The target was neuroglobin, an oxygen-binding heme protein of the nervous system. The site was a largely hydrophobic cleft between its helices, with histidines in the lining and loops and charged residues around the rim.

Target sequence: MELPEPELIRQSWREVSRSPLEHGTVLFARLFDLEPDLLPLFQYNCRQFSSPEDCLSSPEFLDHIRKVMLVIDAAVTNVEDLSSLEEYLAGLGRKHRAVGVKLSSFSTVGESLLYMLEKCLGPAFTPATRAAWSQLYGAVVQAMSRGWGGE

The starting design was a 93-residue minibinder of three helices, the first of which lay along the cleft.

Starting sequence: GEEEEREERRRRLIRALLEFMINFLIIVINAEIGPELTPERAREFRRLVREYRRAEAEEDDERLERVFDELAEFRREARAEVERRRRERREGQ

The two are predicted to dock like this:
């Protein structure tokens, strides 16, 4: 009840993680499409990006994409132990709040993650695999939301 | 053993999350106040970024935690200074 089918998560992620920048770019392109107000947050050397396309091609943002994909990879590696990490995830929620990330943005991030998985996997992104990723992401957000207590 | 492997996986996740958070905090600082940092604050910011890169390269989790805290404190202090200057300009007009 607590966690999704680990084999479905690991199997699907192996394919995605072969090209992390390509797939991470798909994720963020969708994110900016769904929530355009996030684009101004990403400024480097006092330069605002004029478009999501400009942002997604910049070397500085590509490094950010790499870090996000590494976090997902590490989460997949820990998929069977996430319940033991609830206290750390709550602390992470507090850190996200401290840097100004809104809790509502996690819903948009989740939709963007599922979109990227669908585009990468095509027919292999079965309803069962989609449900497994939705459950994993939901569990992570639920644990982090405990850290948002004052929001 | 199995317990040792679990601890290593846990450490990797925590480190990845911390590195992501530090990198994102650096991005936020640049966006909020980067253009308006004094030369002294800009030098301090660059020093903290170098400390982050060093801790990242050495996989030094305790140093990463300290750098996060220092950057968070730097942001709070520098943002207050910038906001005060912004307010003074508005009131001086």

All structures and binding outcomes described here were computed, not measured. Each design was compared with its parent, the best design up to that point.

Arg10→Phe replaced a helix 1 arginine that rested against target Leu85. The substitution was predicted to reduce affinity for the target and was not kept. Phe10 still met Leu85, so the contacts did not explain the loss.

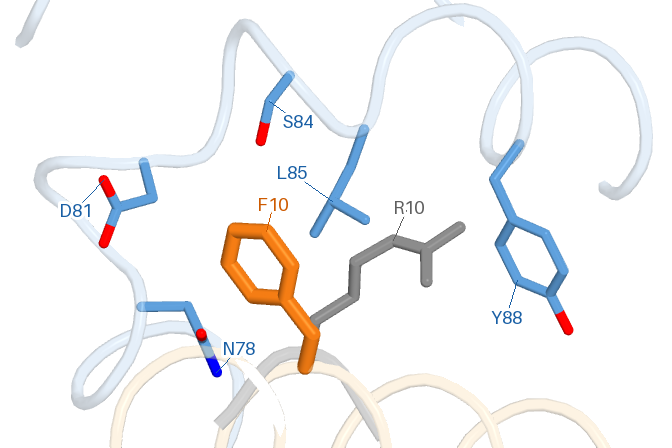
Arg10→Phe near target Asn78, Asp81, Ser84, Leu85 and Tyr88, with the old side chain gray, the new one orange and target residues blue. Here and below, any dashes link polar atoms that lie close in one sampled model; only those that persist from model to model count as bonds in the text.

Arg6→Tyr changed a residue early in helix 1 that lay against target Asp81 and formed a salt bridge with it. With tyrosine in place, the binder was expected to bind far worse, and Arg6 stayed. The variant could not be placed reliably on the target. A neutral ring cannot replace a charge pair, which may have anchored this end of the helix.

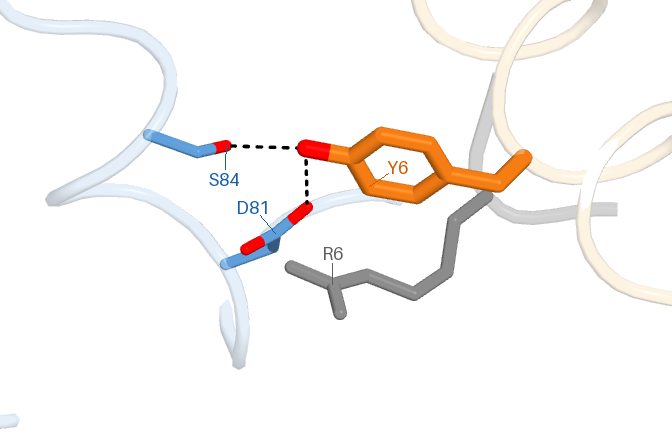
Arg6→Tyr beside target Asp81 and Ser84.

Glu19→Ala shortened a helix 1 side chain that only grazed target Lys67. The variant seemed, in the prediction, to bind about as strongly as the parent, which was retained. Ala19 also grazed the lysine, while binder Tyr52 gained a hydrogen bond to it and binder Leu17 reached target Tyr88. The glutamate's charge had probably contributed little.

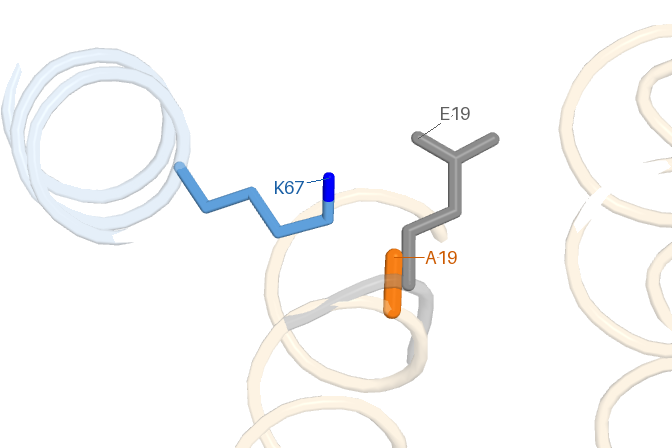
Glu19→Ala beside target Lys67.

Asn30→Ser altered a residue late in helix 1 that had only marginal contact with target Gln43. The modelled interaction lost a great deal of strength against the parent, and the substitution was dropped. No dependable binding arrangement emerged, and so faint an original contact did not account for so large a loss.

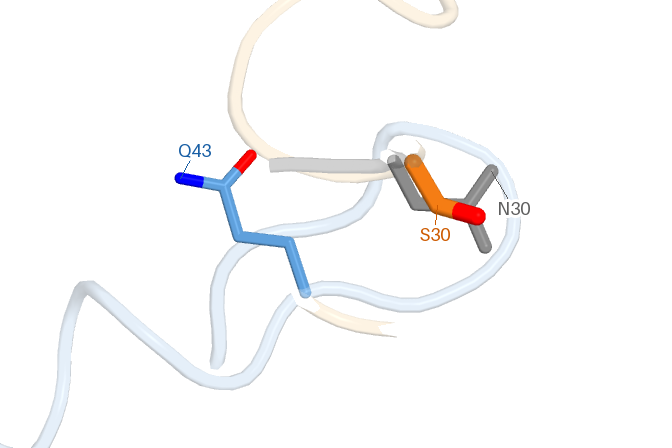
Asn30→Ser near target Gln43, with the variant laid onto the parent's pose.

Ile14→Trp enlarged a helix 1 residue that sat against target Tyr88. For the binder carrying it, the predicted association was strongly disfavored relative to the parent, so Ile14 remained. The variant's placement was uncertain. One possibility was that the rigid indole needed more room than this part of the surface offered.

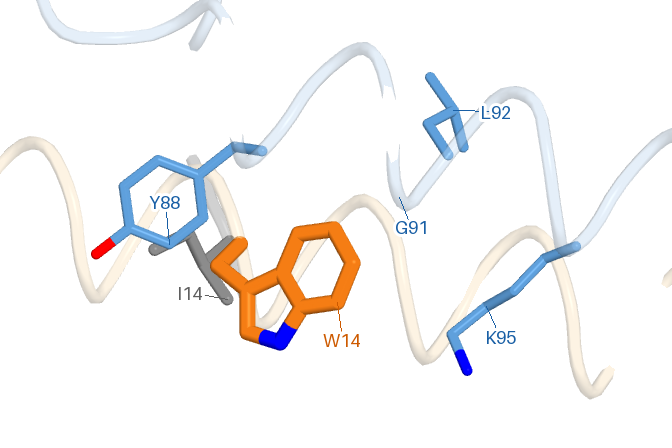
Ile14→Trp with target Tyr88, Gly91, Leu92 and Lys95.

Leu17→Arg changed the middle of helix 1, where leucine touched target Val71 and Leu92. The substitution sharply reduced computed affinity and was discarded. The complex could not be modelled with confidence, plausibly because a charged group would have to shed its water among nonpolar side chains that offered nothing in return.

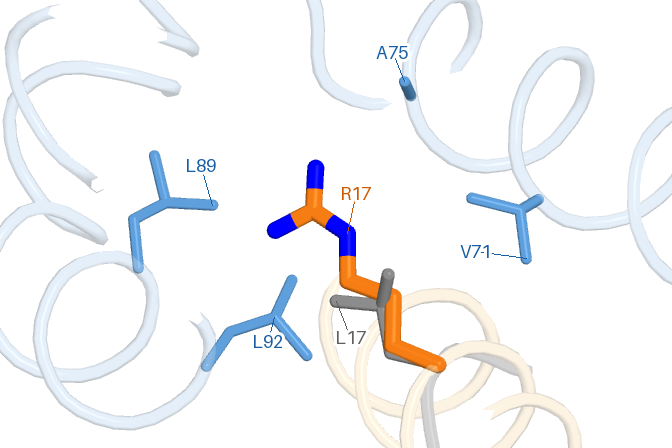
Leu17→Arg among target Val71, Ala75, Leu89 and Leu92, with the variant laid onto the parent's pose.

Ile27→Met exchanged a helix 1 residue nestled against target Phe42, Tyr44 and His64. With methionine there, the binder was expected to bind about the same, and the parent stood. Met27 met the same residues. Binder Leu17 gained contact with target Tyr88, while binder Phe24 lost target Phe42. A flexible chain of similar volume apparently did much the same job.

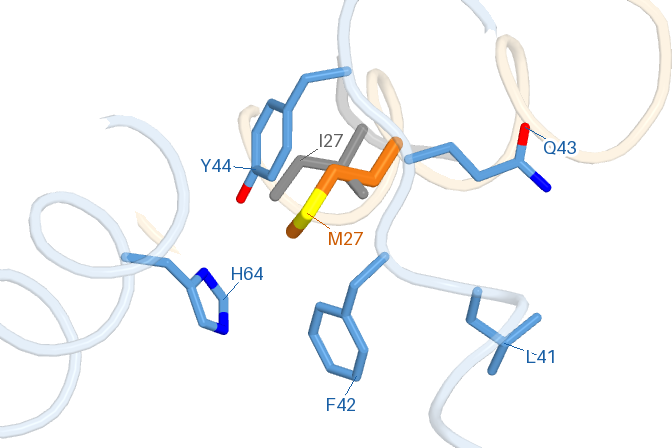
Ile27→Met with target Leu41, Phe42, Gln43, Tyr44 and His64.

Ile27→Phe put a ring where the isoleucine met target Phe42, Tyr44 and His64. This variant was predicted to bind more strongly and became the new parent. Phe27 kept those neighbors and extended to target Gln43, Glu60 and Phe61. Binder Phe24 also reached target His64, binder Asn30 met target Tyr44, and binder Arg53 formed a salt bridge with target Asp63. The broad ring probably filled this aromatic pocket more completely than isoleucine or methionine.

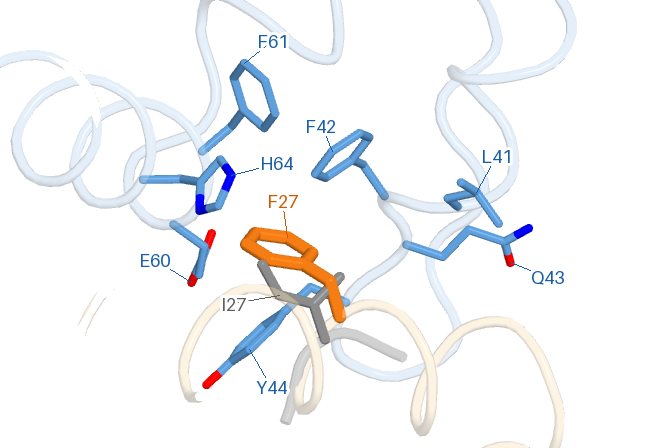
Ile27→Phe with target Leu41, Phe42, Gln43, Tyr44, Glu60, Phe61 and His64.

Arg9→Met replaced a helix 1 arginine that leaned on target Thr77, made backbone hydrogen bonds involving Thr77 and Asn78, and paired with the charge of Asp81. The computed interaction was far weaker than the parent's, and the design was set aside. Met9 held no consistent contact and the binder shifted, its Arg6, Arg10 and Phe20 losing their packing against target Asp81, Leu85 and Val71, respectively. The arginine's polar bonds had likely held the helix in register.

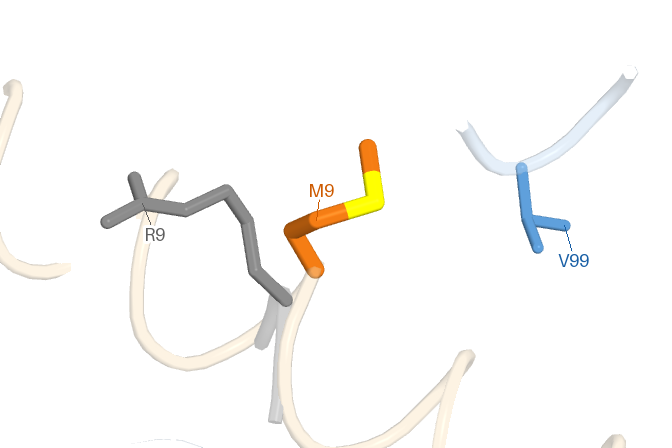
Arg9→Met with target Val99 drawn and the parent binder laid onto the new pose.

Arg9→Val put a short, branched side chain in place of the same arginine, with its links to target Thr77, Asn78 and Asp81. Predicted association was heavily disfavored relative to the parent, and Arg9 was kept. Val9 touched only Thr77. Binder Arg10 picked up a salt bridge to Asp81 and binder Leu13 reached target Leu85, but binder Arg6 no longer lay against Asp81. Together with the methionine result, this suggested that nonpolar side chains could not stand in for the arginine's charge and hydrogen bonds.

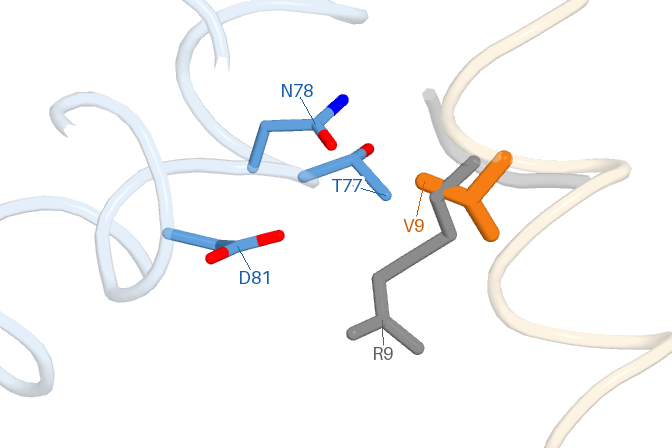
Arg9→Val beside target Thr77, Asn78 and Asp81.

Phe20→Tyr added a hydroxyl to a helix 1 ring seated against target His64, Val68 and Val71. The substitution enhanced predicted affinity and was carried forward alongside Phe27. Tyr20 preserved those contacts and both touched and hydrogen-bonded to target His96, although binder Phe24 lost contact with His64. The gain plausibly came from reaching a polar partner inside the cleft while keeping the ring's fit.

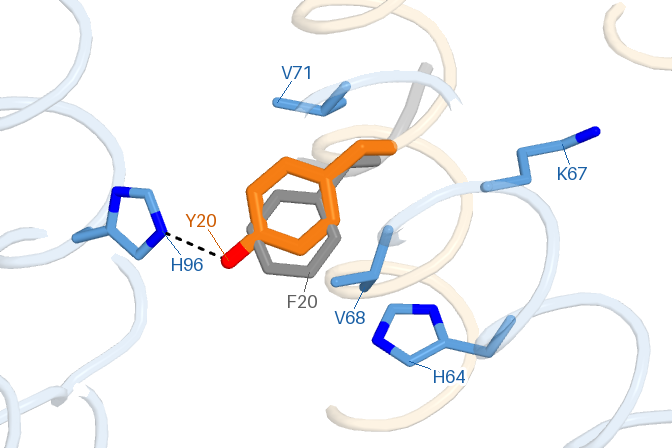
Phe20→Tyr with target His64, Lys67, Val68, Val71 and His96.

Ala72→Leu enlarged a helix 3 residue that had no stable contact with the target. With leucine in place, the binder was expected to bind much as before, and the parent was unchanged. Leu72 reached target Ala98, and binder Phe68 met target Val99. These additions at the rim perhaps buried too little surface to matter.

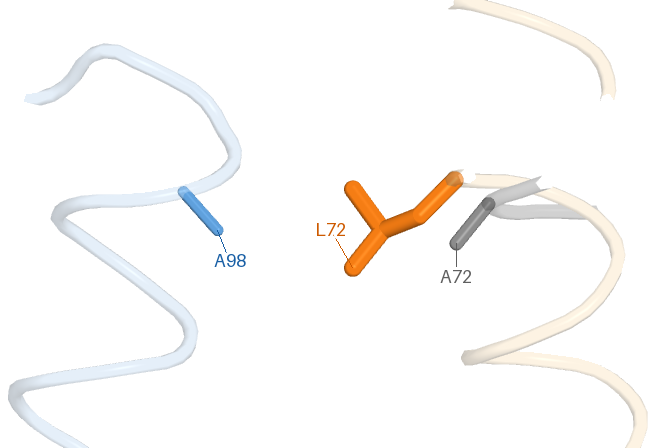
Ala72→Leu beside target Ala98.

Leu17→Met changed the leucine that, in this parent, touched target Val71, Tyr88 and Leu92. The modelled variant seemed to bind about as strongly as the parent and was not adopted. Met17 kept only Leu92. Binder Phe24 regained target His64, and binder Arg10 lost a backbone hydrogen bond to target Asn78. Set beside the arginine variant, this suggested that nonpolar character mattered more here than exact shape.

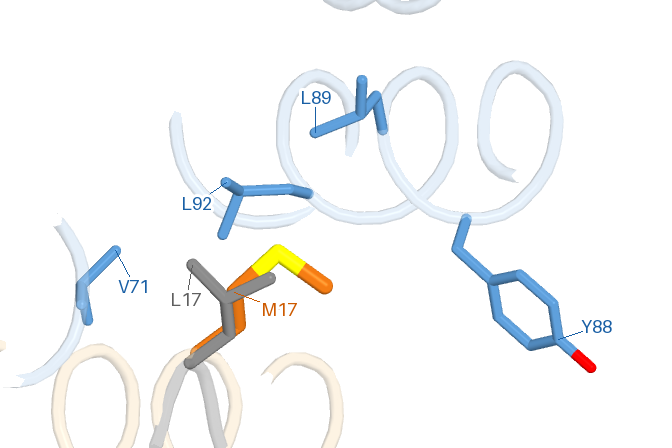
Leu17→Met among target Val71, Tyr88, Leu89 and Leu92.

Glu19→Met swapped the glutamate at the fringe of target Lys67 for a long, uncharged chain. The computed interaction kept roughly the strength of the parent, which remained in place. Met19 settled against the lysine. Since alanine had also been neutral, this position appeared to have little influence on the interface.

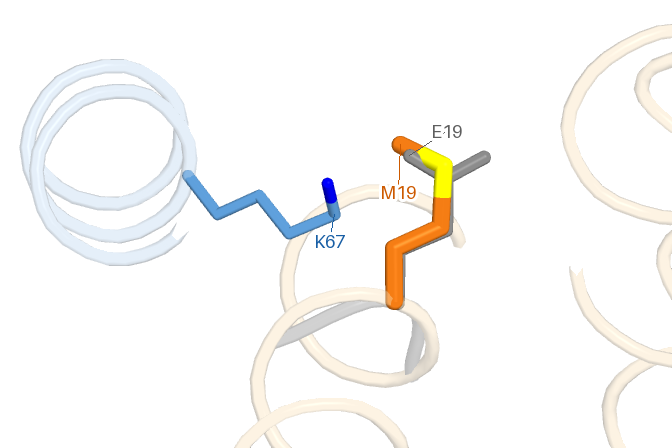
Glu19→Met beside target Lys67.

Leu13→Tyr introduced a ring on helix 1 where leucine met target Ala74, Ala75 and Asn78. Predicted association was on par with the parent, and Leu13 stayed. Tyr13 held those contacts and added target Leu85, which binder Ile14 now touched too. There seemed to be room for a larger residue, but little reward for using it.

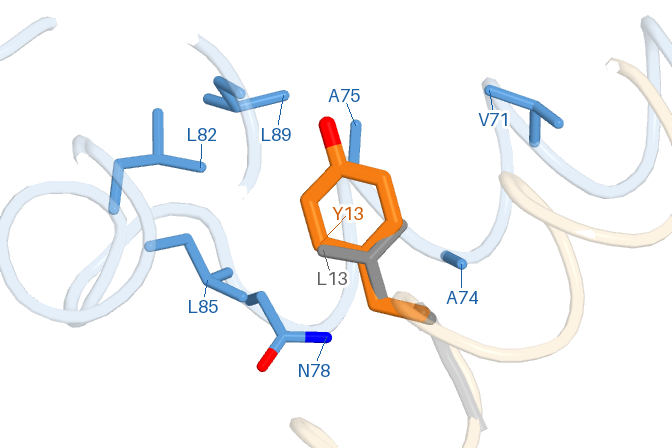
Leu13→Tyr with target Val71, Ala74, Ala75, Asn78, Leu82, Leu85 and Leu89.

Tyr52→Ile replaced a helix 2 ring that just brushed target Lys67. The substitution was about neutral for predicted affinity and was not taken forward. Ile52 made no lasting contact. Binder Glu56 lost its salt bridge to Lys67, while binder Met21 gained contact with target Val99. Either the bridge was worth little, as exposed charge pairs often are, or the new packing offset its loss.

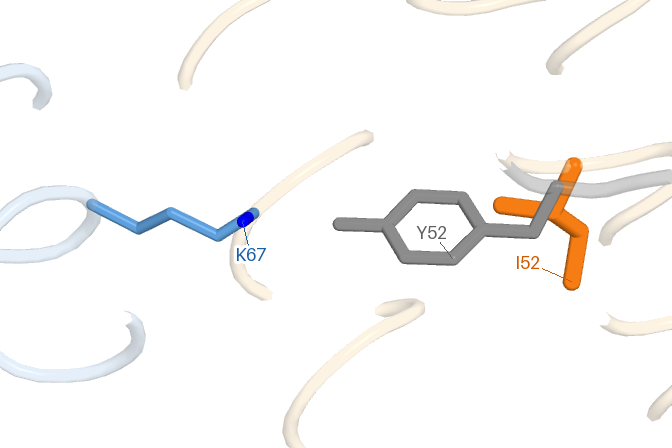
Tyr52→Ile near target Lys67.

Asn23→Asp placed a negative charge on helix 1, where asparagine hydrogen-bonded to target His64 and lay against Lys67. With aspartate there, the binder was expected to bind about equally well, and Asn23 was retained. Asp23 kept both interactions and added a salt bridge to Lys67, but it also sat close to target Asp63. Attraction and repulsion may have cancelled.

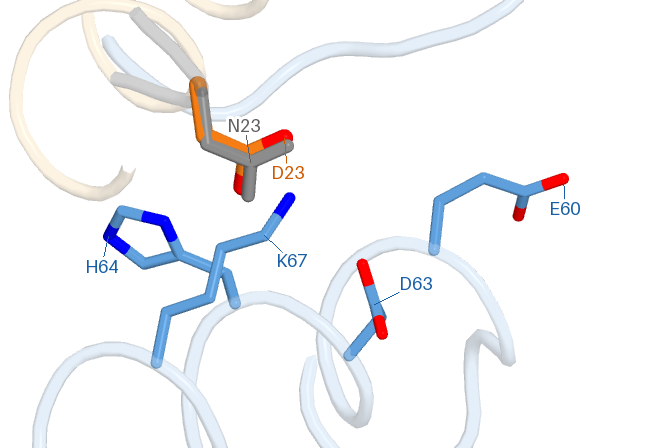
Asn23→Asp with target Glu60, Asp63, His64 and Lys67.

The best design overall carried Ile27→Phe and Phe20→Tyr. It was predicted to bind far better than the starting design, and its interface was modelled with confidence.

Final sequence: GEEEEREERRRRLIRALLEYMINFLIFVINAEIGPELTPERAREFRRLVREYRRAEAEEDDERLERVFDELAEFRREARAEVERRRRERREGQ

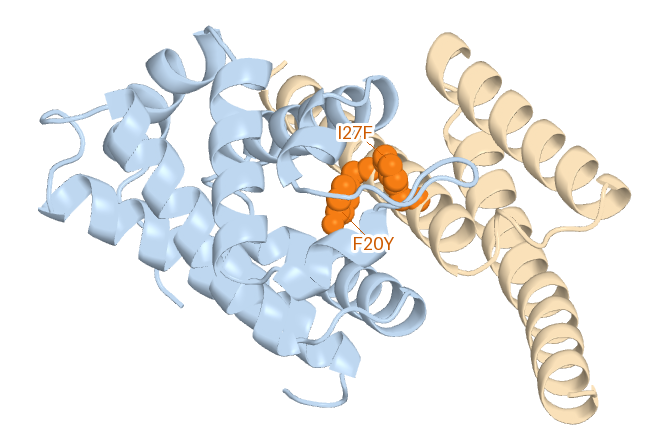
The whole final complex, with neuroglobin pale blue, the binder pale orange and the side chains from Phe20→Tyr and Ile27→Phe as orange spheres.

The predictions favored a helix that set aromatic side chains into the cleft and was held by polar contacts at one end. Binder position 27 did best with phenylalanine, among target Phe42, Tyr44, Phe61 and His64. Position 20 did best with tyrosine, its ring against target Val68 and Val71 and a hydrogen bond reaching His96. Binder Met21 and Phe24 supplied further nonpolar packing but were never varied. At the start of the helix, arginine was favored at positions 6 and 9, facing target Asp81, and was preferred over phenylalanine at position 10. Position 17 accepted nonpolar leucine or methionine, and position 13 leucine or tyrosine.

The predictions argued against removing those arginines, putting arginine at binder position 17 or enlarging Ile14 to tryptophan. They also argued against serine at position 30, for reasons the contacts left unclear. Changes around target Lys67, made from binder positions 19, 23 and 52, and extra packing from position 72 left expected affinity about where it was, so added contacts alone did not signal a better design.